# Side-chain replacements in a minibinder against a Phyllobacterium DUF2750 protein

The target was a DUF2750 domain-containing protein from Phyllobacterium, possibly one domain of a longer chain. Its site comprised an exposed strand, a glycine-rich loop and neighbouring helices. All structures and binding effects were computed, and no binder was made or assayed.

Target sequence: METKPGIDEATRVLKLSHSARYKYFIRKSVETYTVYTINLGSNYLILNDPAGTSMCCPLWPAAVFAEIWLGPIGQGAGLQIKTEVVQMELDATLKTFLPALKRRGLKVGICLDQASDGRIESVDKFIADIRREIQSGFSHSKP

Starting 74-residue minibinder: METEIIRVSDDTAIRAVPATFDGRPAYELYRVPADEPDRVREVGEDELRPFLLPDGDLAATYRGQKIYLLPLDR

Co-folded model of the target and the binder:
């Protein structure tokens, strides 16, 4: 049964702590078997964090979260670059997309809010957390 | 580095203005009318500001954030 969060749920989740949003992401992405990101002109968006010490690809657990981040981005100003929220299948994300990010020394930014605030995590740990959720759920739900 | 004008259609050109991005020399790119290439409109903080980097890669700023574009194999 598919459960996709709406704007009210997304707004509430984005007010949670980094850790709570990270856990929400893991559960929701495994539940739906999807991950969302943003393309700009057929390229994946990479953010430099505010401190300028690491770079990450932002990931969201549903389209509505990515749409909140993107906002009403200006059209026709400067160079027009097509913007698109992209749904990725979780299996392909784990096997192809995330390894490609790791090879470039990139991290993932998990469920970032409109100010790009959220947990920045290594590819390896993120993959491990996703796989753990797939195989057994969290410890609280398994005897 | 000097400002350059690159025509992309009968009506549209790109004005590449010397700038810096993340401490590196770059060109900030503006879409301008081909017949008035000096007519640059103001770009707001909530709009993408694209840059051309020395290696030919594209980058941008958006809401004060530095954005890089990653061409992954498709």
């Amino acid at each position: 049964m598919e459960t996709k969060p709406g704007i009210d749920e997304a707004t509430r989740v984005l007010k949670l702590s980094h850790s709570a949003r990270y856990k929400y992401f893991i559960r929701k992405s495994v539940e739906t078997y999807t991950v969302y990101t943003i393309n700009l002109g057929s390229n994946y968006l990479i953010l430099n964090d505010p401190a300028g010490t690491s770079m990450c690809c932002p990931l969201w657990p549903a389209a509505v979260f990515a749409e909140i981040w993107l906002g009403p981005i200006g059209q026709g100003a400067g160079l027009q670059i097509k913007t698109e929220v992209v749904q990725m299948e979780l299996d392909a994300t784990l096997k192809t997309f995330l390894p490609a990010l790791k090879r470039r020394g990139l991290k993932v930014g998990i469920c970032l809010d409109q100010a790009s605030d959220g947990r920045i995590e290594s590819v390896d740990k993120f993959i491990a957390d996703i796989r753990r959720e797939i195989q057994s759920g969290f410890s609280h739900s398994k005897p | 580095m000097e400002t350059e004008i690159i025509r992309v259609s009968d009506d549209t050109a790109i004005r590449a203005v010397p700038a810096t991005f993340d401490g590196r020399p770059a060109y900030e790119l503006y879409r301008v009318p081909a017949d008035e290439p000096d007519r640059v409109r103001e770009v707001g903080e909530d709009e993408l500001r694209p840059f051309l980097l020395p290696d030919g890669d594209l980058a941008a700023t958006y809401r004060g954030q530095k954005i890089y574009l990653l061409p992954l194999d498709r």

Initially, binder residues 66–70, in strand 6, paired with target Tyr44, Ile46 and Asn48 through backbone hydrogen bonds. Binder residues 41–50 lay along the target loop spanning Ile73 to Leu79. Each candidate was built from and compared with the working design, the best one up to that point.

## p.Glu47Asp/p.Lys66Ile

Predicted binding was stronger. Binder Glu47 had rested against target Gly74 and Ala77, whereas Asp47 lay against Gly74 and Gly76 and hydrogen-bonded to the backbone of Gln75 and Gly76. Binder Ile66 kept the backbone bond to target Asn48 and added side-chain contact. The shorter carboxylate plausibly suited the loop's exposed backbone, although neither replacement was isolated. Both entered the working design.

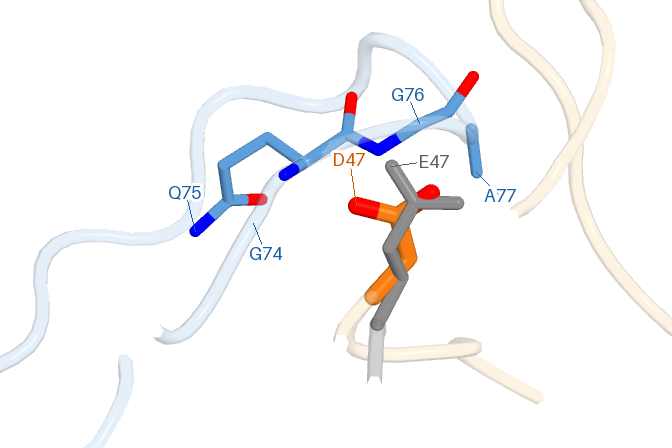
Binder p.Glu47Asp beside target Gly74 to Ala77, with the old side chain gray, the new one orange and target residues blue. Only one of the repeated predictions is pictured each time, with dashes for its possible hydrogen bonds; some don't hold up in repeat predictions, and the text doesn't count them.

## p.Ile14Val/p.Tyr30Thr

The modelled interface deteriorated sharply. Binder Ile14 had only grazed target Leu79, while binder Tyr30, in strand 3, had leaned on target Ala77. Neither smaller residue held a steady contact. Backbone bonds from binder Arg31 to target Ala77 and binder Asp46 to target Gly74 also disappeared, suggesting a looser hold on the loop. The working design was unchanged.

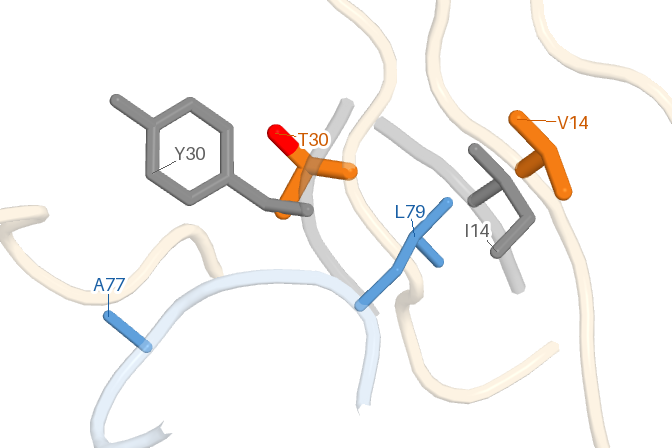
Binder p.Tyr30Thr and p.Ile14Val with target Ala77 and Leu79.

## p.Ile66Met/p.Arg74Leu

This candidate was a better predicted binder. The binder's terminal Arg74 had formed a backbone hydrogen bond to target Arg104; Leu74 instead nestled against target Tyr44, Phe97 and Ala100. Binder Met66 retained only the backbone bond to target Asn48, and binder Arg41 and Val43 gained contacts with target Ala77. Covering a hydrophobic patch with leucine was a reasonable explanation, but its share could not be separated from that of Met66. Both were carried forward in the working design.

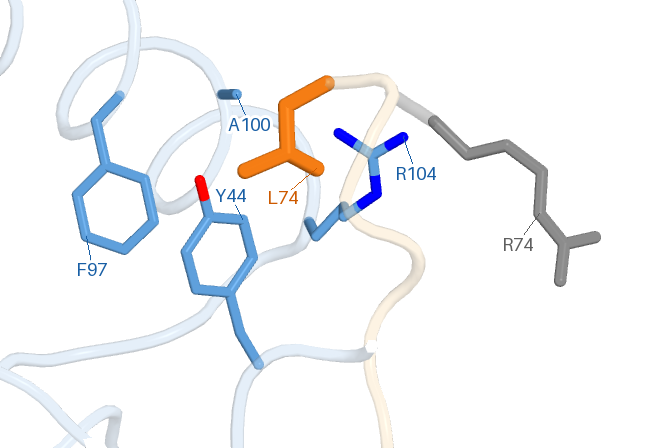
Binder p.Arg74Leu with target Tyr44, Phe97, Ala100 and Arg104, the old binder superimposed on the new pose.

## p.Leu48His/p.Leu72Asp

Predicted binding was much weaker, and no reliable pose emerged. Binder loop residue Leu48 had contacted target Ile73 and Ile81 and made a backbone bond to Gly74. Binder Leu72 had rested against target Ser42, Asn43 and Tyr44. Polar groups probably suited these leucine sites poorly, though either replacement could have been responsible. Both leucines stayed.

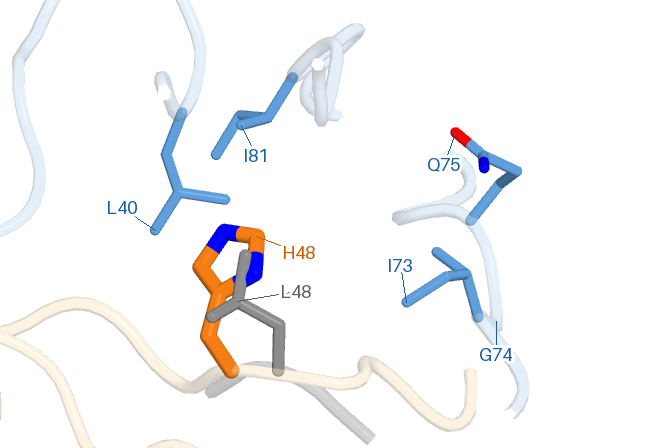
Binder p.Leu48His among target Leu40, Ile73, Gly74, Gln75 and Ile81.

## p.Tyr30Gln/p.Arg31Lys

The pair gave a far poorer predicted binder and was dropped. Binder Gln30 still touched target Ala77. Binder Lys31 preserved arginine's backbone bond to Ala77 and contact with target Gly78, but lost Leu79. Hydrogen bonds from binder Arg41 to target Ala77 and binder Asp47 to target Gln75 were also lost. Conserving the positive charge was apparently insufficient in this pairing.

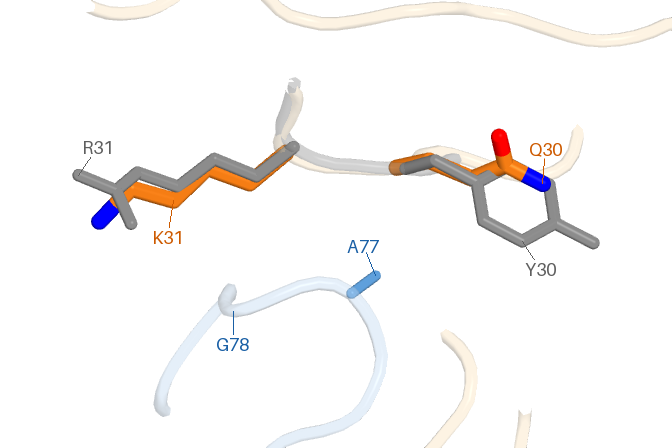
Binder p.Arg31Lys and p.Tyr30Gln near target Ala77 and Gly78, the old binder superimposed on the new pose.

## p.Arg31Leu/p.Arg41Tyr

The modelled interface deteriorated markedly, so both arginines remained. Binder Leu31 still met target Gly78 and Leu79 but lacked the backbone bond to Ala77. Binder Tyr41 touched Ala77 without arginine's hydrogen bonds to the backbone of target Gly76 and Ala77. Binder Asp22 also lost its bond to target Asn48. Nonpolar contact seemed unable to substitute for hydrogen bonding along this loop.

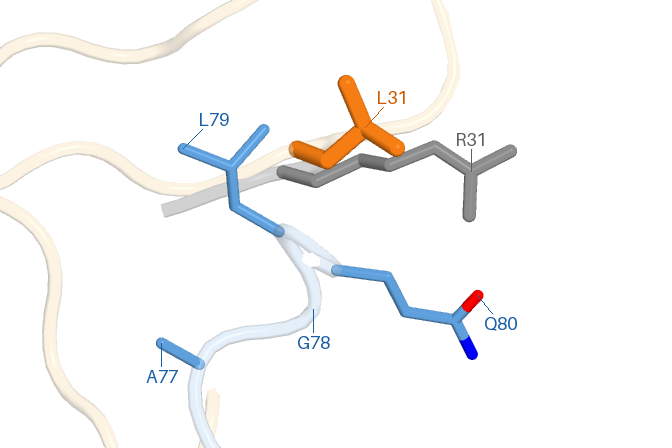
Binder p.Arg31Leu beside target Ala77, Gly78, Leu79 and Gln80.

## p.Asp47Phe/p.Gln65Phe

Predicted binding was far weaker, with the binder's placement uncertain. Binder Asp47 had hydrogen-bonded to the target loop, and binder Gln65, in strand 6, to target Ser116. Phenylalanine side chains could supply neither interaction, which may have accounted for the loss. The candidate was discarded.

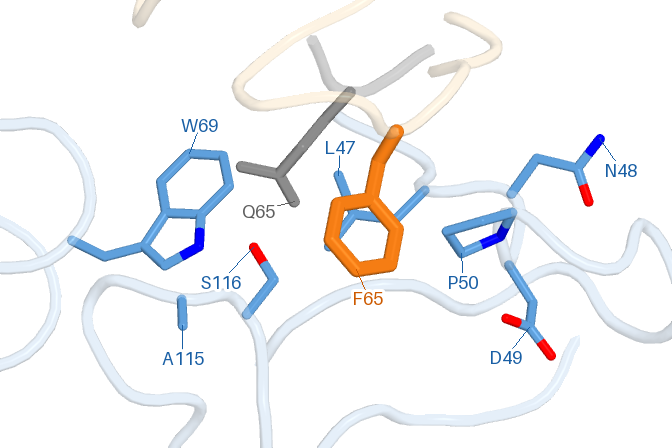
Binder p.Gln65Phe near target Leu47, Asn48, Trp69 and Ser116.

## p.Ile14Tyr/p.Leu72Tyr

This candidate was a much poorer predicted binder, lacked a dependable pose and was not kept. Binder Ile14, in strand 2, had been marginal to the interface, while binder Leu72 had sat against target Ser42 to Tyr44. The larger rings might have crowded the target or disturbed the binder's fold, but no contacts could confirm this.

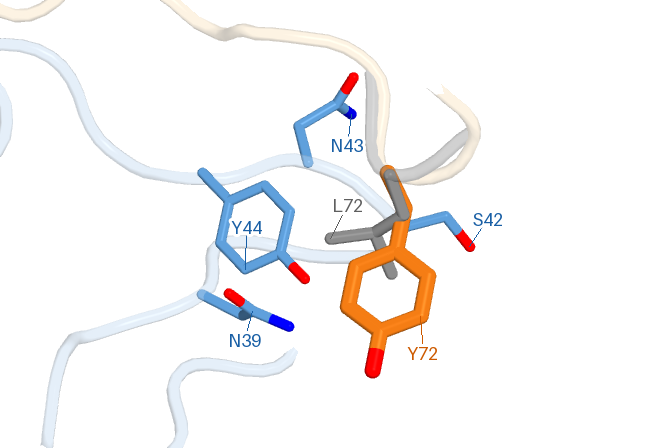
Binder p.Leu72Tyr with target Asn39, Ser42, Asn43 and Tyr44.

## p.Asp47Tyr/p.Tyr62Phe

The modelled interface deteriorated greatly. Binder Tyr47 touched only target Ala77, forfeiting aspartate's hydrogen bonds. Binder Tyr62, in strand 5, had contacted target Trp69, Leu70 and Ile73 and bonded to the Leu70 backbone; Phe62, lacking the hydroxyl, kept only Trp69. New bonds from binder Arg63 to the backbone of target Trp69 and Leu70 evidently did not compensate, and the working design stood.

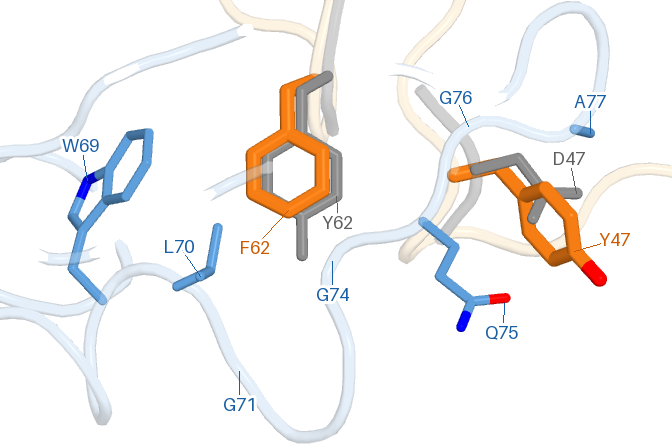
Binder p.Tyr62Phe and p.Asp47Tyr with target Trp69 to Gly71 and Gly74 to Ala77.

## p.Ile14Leu/p.Glu42Lys

Predicted binding became much weaker, and the complex could not be modelled with confidence. Binder Ile14 and Glu42 had merely brushed target Leu79 and Gly76, respectively, so the contacts did not explain the result. An effect on the binder's own structure was possible. Neither replacement was retained.

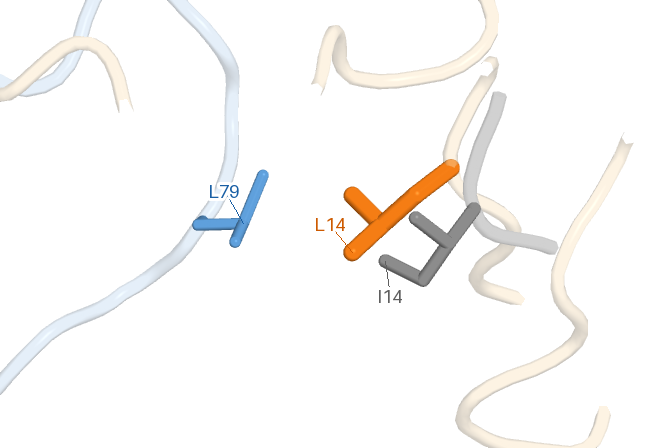
Binder p.Ile14Leu near target Leu79, the variant superimposed on the earlier design's pose.

## p.Arg41Glu/p.Tyr68Pro

The result was a far poorer predicted binder with no trustworthy pose, and it was set aside. Binder Tyr68 had paired with the backbone of target Ile46 and contacted Asn48 and Met55. Proline lacks an amide hydrogen and probably disrupted that pairing. Glutamate at binder position 41 also could not donate the hydrogen bonds that arginine had offered the target loop.

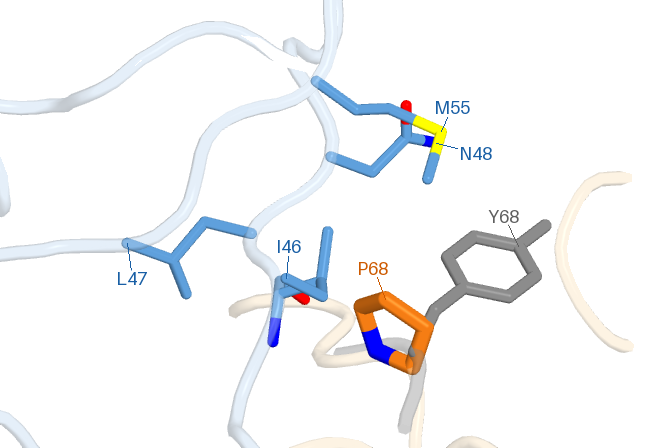
Binder p.Tyr68Pro with target Ile46, Leu47, Asn48 and Met55, the variant superimposed on the earlier design's pose.

## p.Met66Phe/p.Leu69Phe

Predicted binding was weaker. Binder Phe66 maintained the backbone bond to target Asn48. Binder Leu69 had touched target Leu40 and Asn43; Phe69 reached Leu40, Leu45 and Thr83 and made a backbone bond to Asn43. However, binder Tyr30 lost target Ala77, and binder Asp46 and Asp47 lost their interactions with target Gly74. The added bulk may have shifted the binder, trading loop contacts for gains elsewhere. The working design was kept.

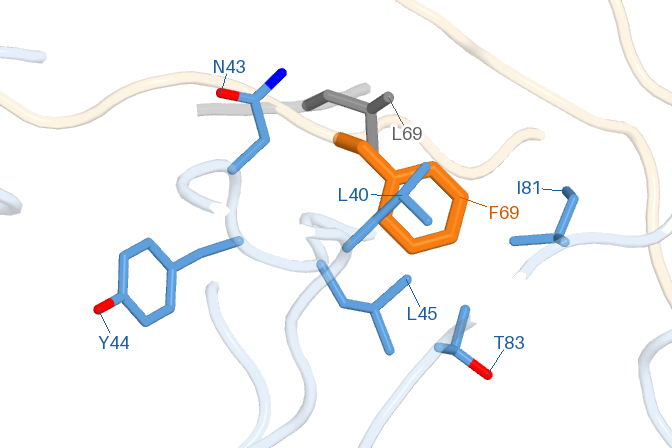
Binder p.Leu69Phe among target Leu40, Asn43, Tyr44, Leu45, Ile81 and Thr83.

## p.Arg41Met/p.Ile67Gln

The modelled interface deteriorated severely, leaving no credible pose. Binder Ile67 had lain against target Leu45, a nonpolar contact for which glutamine was presumably ill suited. Methionine at binder position 41 resembled arginine's aliphatic stem but lacked its hydrogen-bond donors. Both replacements were rejected.

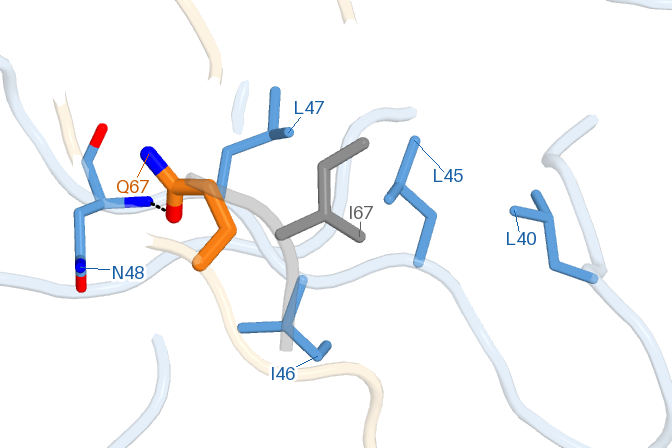
Binder p.Ile67Gln near target Leu40 and Leu45 to Asn48.

## p.Tyr30Arg/p.Asp47Glu

This combination was a much poorer predicted binder and was not adopted. Binder Arg30 kept contact with target Ala77, but binder Glu47 touched only target Gly74, without aspartate's hydrogen bonds. Binder Arg41 lost both its bonds to the loop, and binder Arg31 lost target Leu79. The extra methylene at position 47 may have misplaced the carboxylate, though Arg30 could also have contributed.

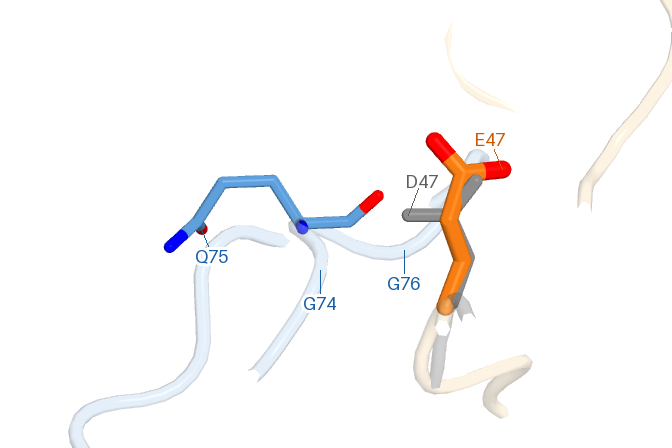
Binder p.Asp47Glu beside target Gly74, Gln75 and Gly76.

## p.Arg63Thr/p.Tyr68Asn

Predicted binding was far weaker and the pose unresolved. Binder loop residue Arg63 had only skimmed target Trp69 to Pro72. Asparagine at binder position 68 could in principle preserve strand pairing, but offered no ring to cover target Asn48 and Met55. That loss was a plausible, unisolated cause. The working design remained as before.

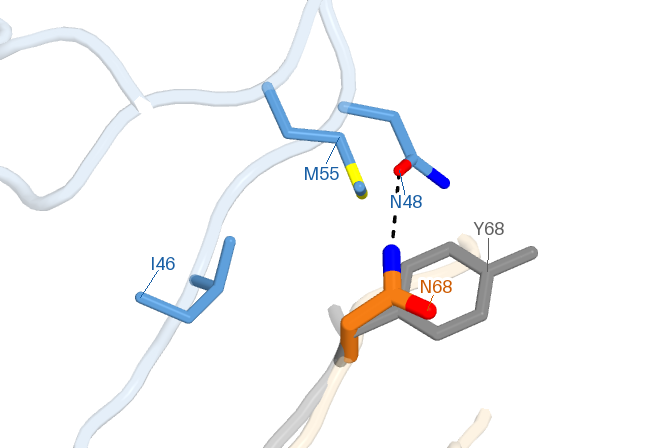
Binder p.Tyr68Asn with target Ile46, Asn48 and Met55.

## p.Tyr30Glu/p.Glu42Tyr

The modelled interface deteriorated substantially, and the pair was dropped. Binder Glu30 scarcely reached target Ala77, and binder position 42 exchanged a faint contact with target Gly76 for one with Ala77. Binder Arg41 lost its loop hydrogen bonds and binder Val43 its hold on Ala77. Every candidate lacking Tyr30 had lost neighbouring loop contacts, suggesting that the ring supported this region, although each carried a second replacement.

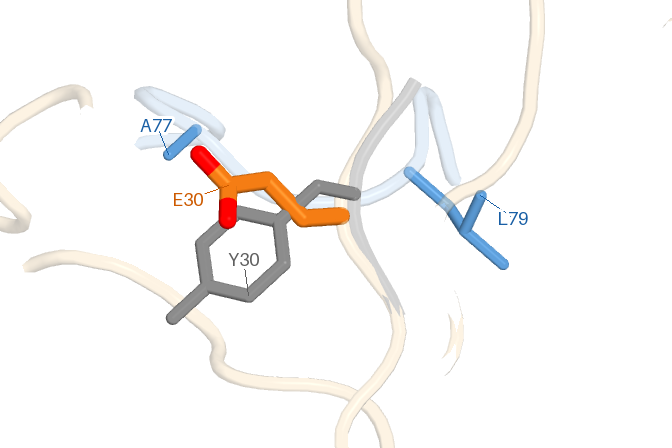
Binder p.Tyr30Glu near target Ala77 and Leu79.

## p.Val43Ala/p.Asp47Glu

The candidate was a far poorer predicted binder and was not retained. Unlike valine, binder Ala43 hardly met target Ala77. Binder Glu47 kept contact with target Gly74 and Gly76 and the bond to Gly76, but lost the bond to Gln75. Binder Arg41 also disengaged from Ala77. Glutamate thus again reproduced aspartate's interactions incompletely, here alongside thinner cover of Ala77.

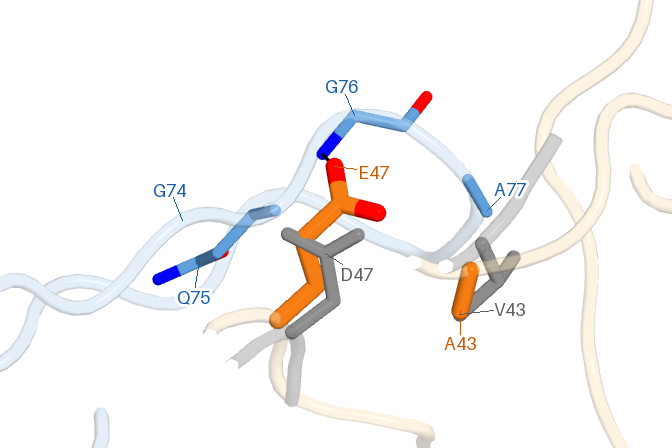
Binder p.Val43Ala and p.Asp47Glu with target Gly74 to Ala77.

## Final design and target preferences

The best design differed from the start by p.Glu47Asp/p.Lys66Met/p.Arg74Leu. It was a far better predicted binder, with a confidently modelled interface.

Final sequence: METEIIRVSDDTAIRAVPATFDGRPAYELYRVPADEPDRVREVGEDDLRPFLLPDGDLAATYRGQMIYLLPLDL

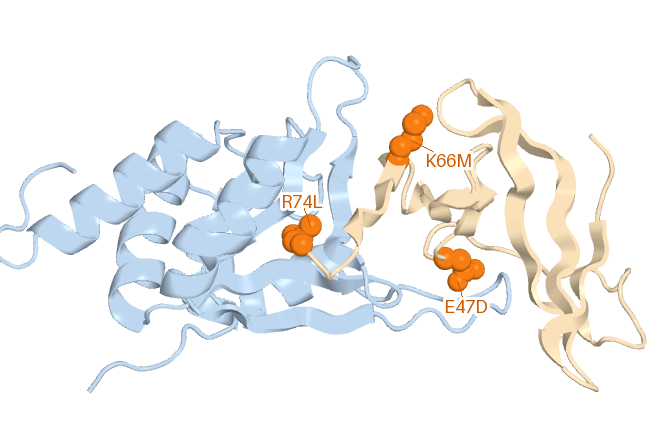
The final complex, with the target pale blue, the binder pale orange and side chains differing from the start as orange spheres.

Because replacements came in pairs, preferences at single positions remained inferences. Along the target strand, the predictions favored backbone pairing through binder residues 66, 68 and 70, with aromatic Tyr68 and aliphatic Ile67, Leu69 and Leu72. Position 66 kept its backbone bond with lysine, isoleucine, methionine or phenylalanine. Binder Leu74 suited the patch at target Tyr44, Phe97 and Ala100, and binder Gln65 provided a polar partner for target Ser116.

At the glycine-rich loop, the predictions favored hydrogen bonds to the target backbone from the binder's short Asp47, long Arg41 and main chain at Arg31. Binder Tyr30 and Val43 covered target Ala77, binder Leu48 covered target Ile73 and Ile81, and binder Tyr62 combined a ring and a hydroxyl beside target Trp69 and Leu70. The predictions disfavored proline in the paired strand, polar residues at the aliphatic contacts, larger side chains at binder positions 47, 69 and 72, and replacements that gave up hydrogen bonds to the target loop.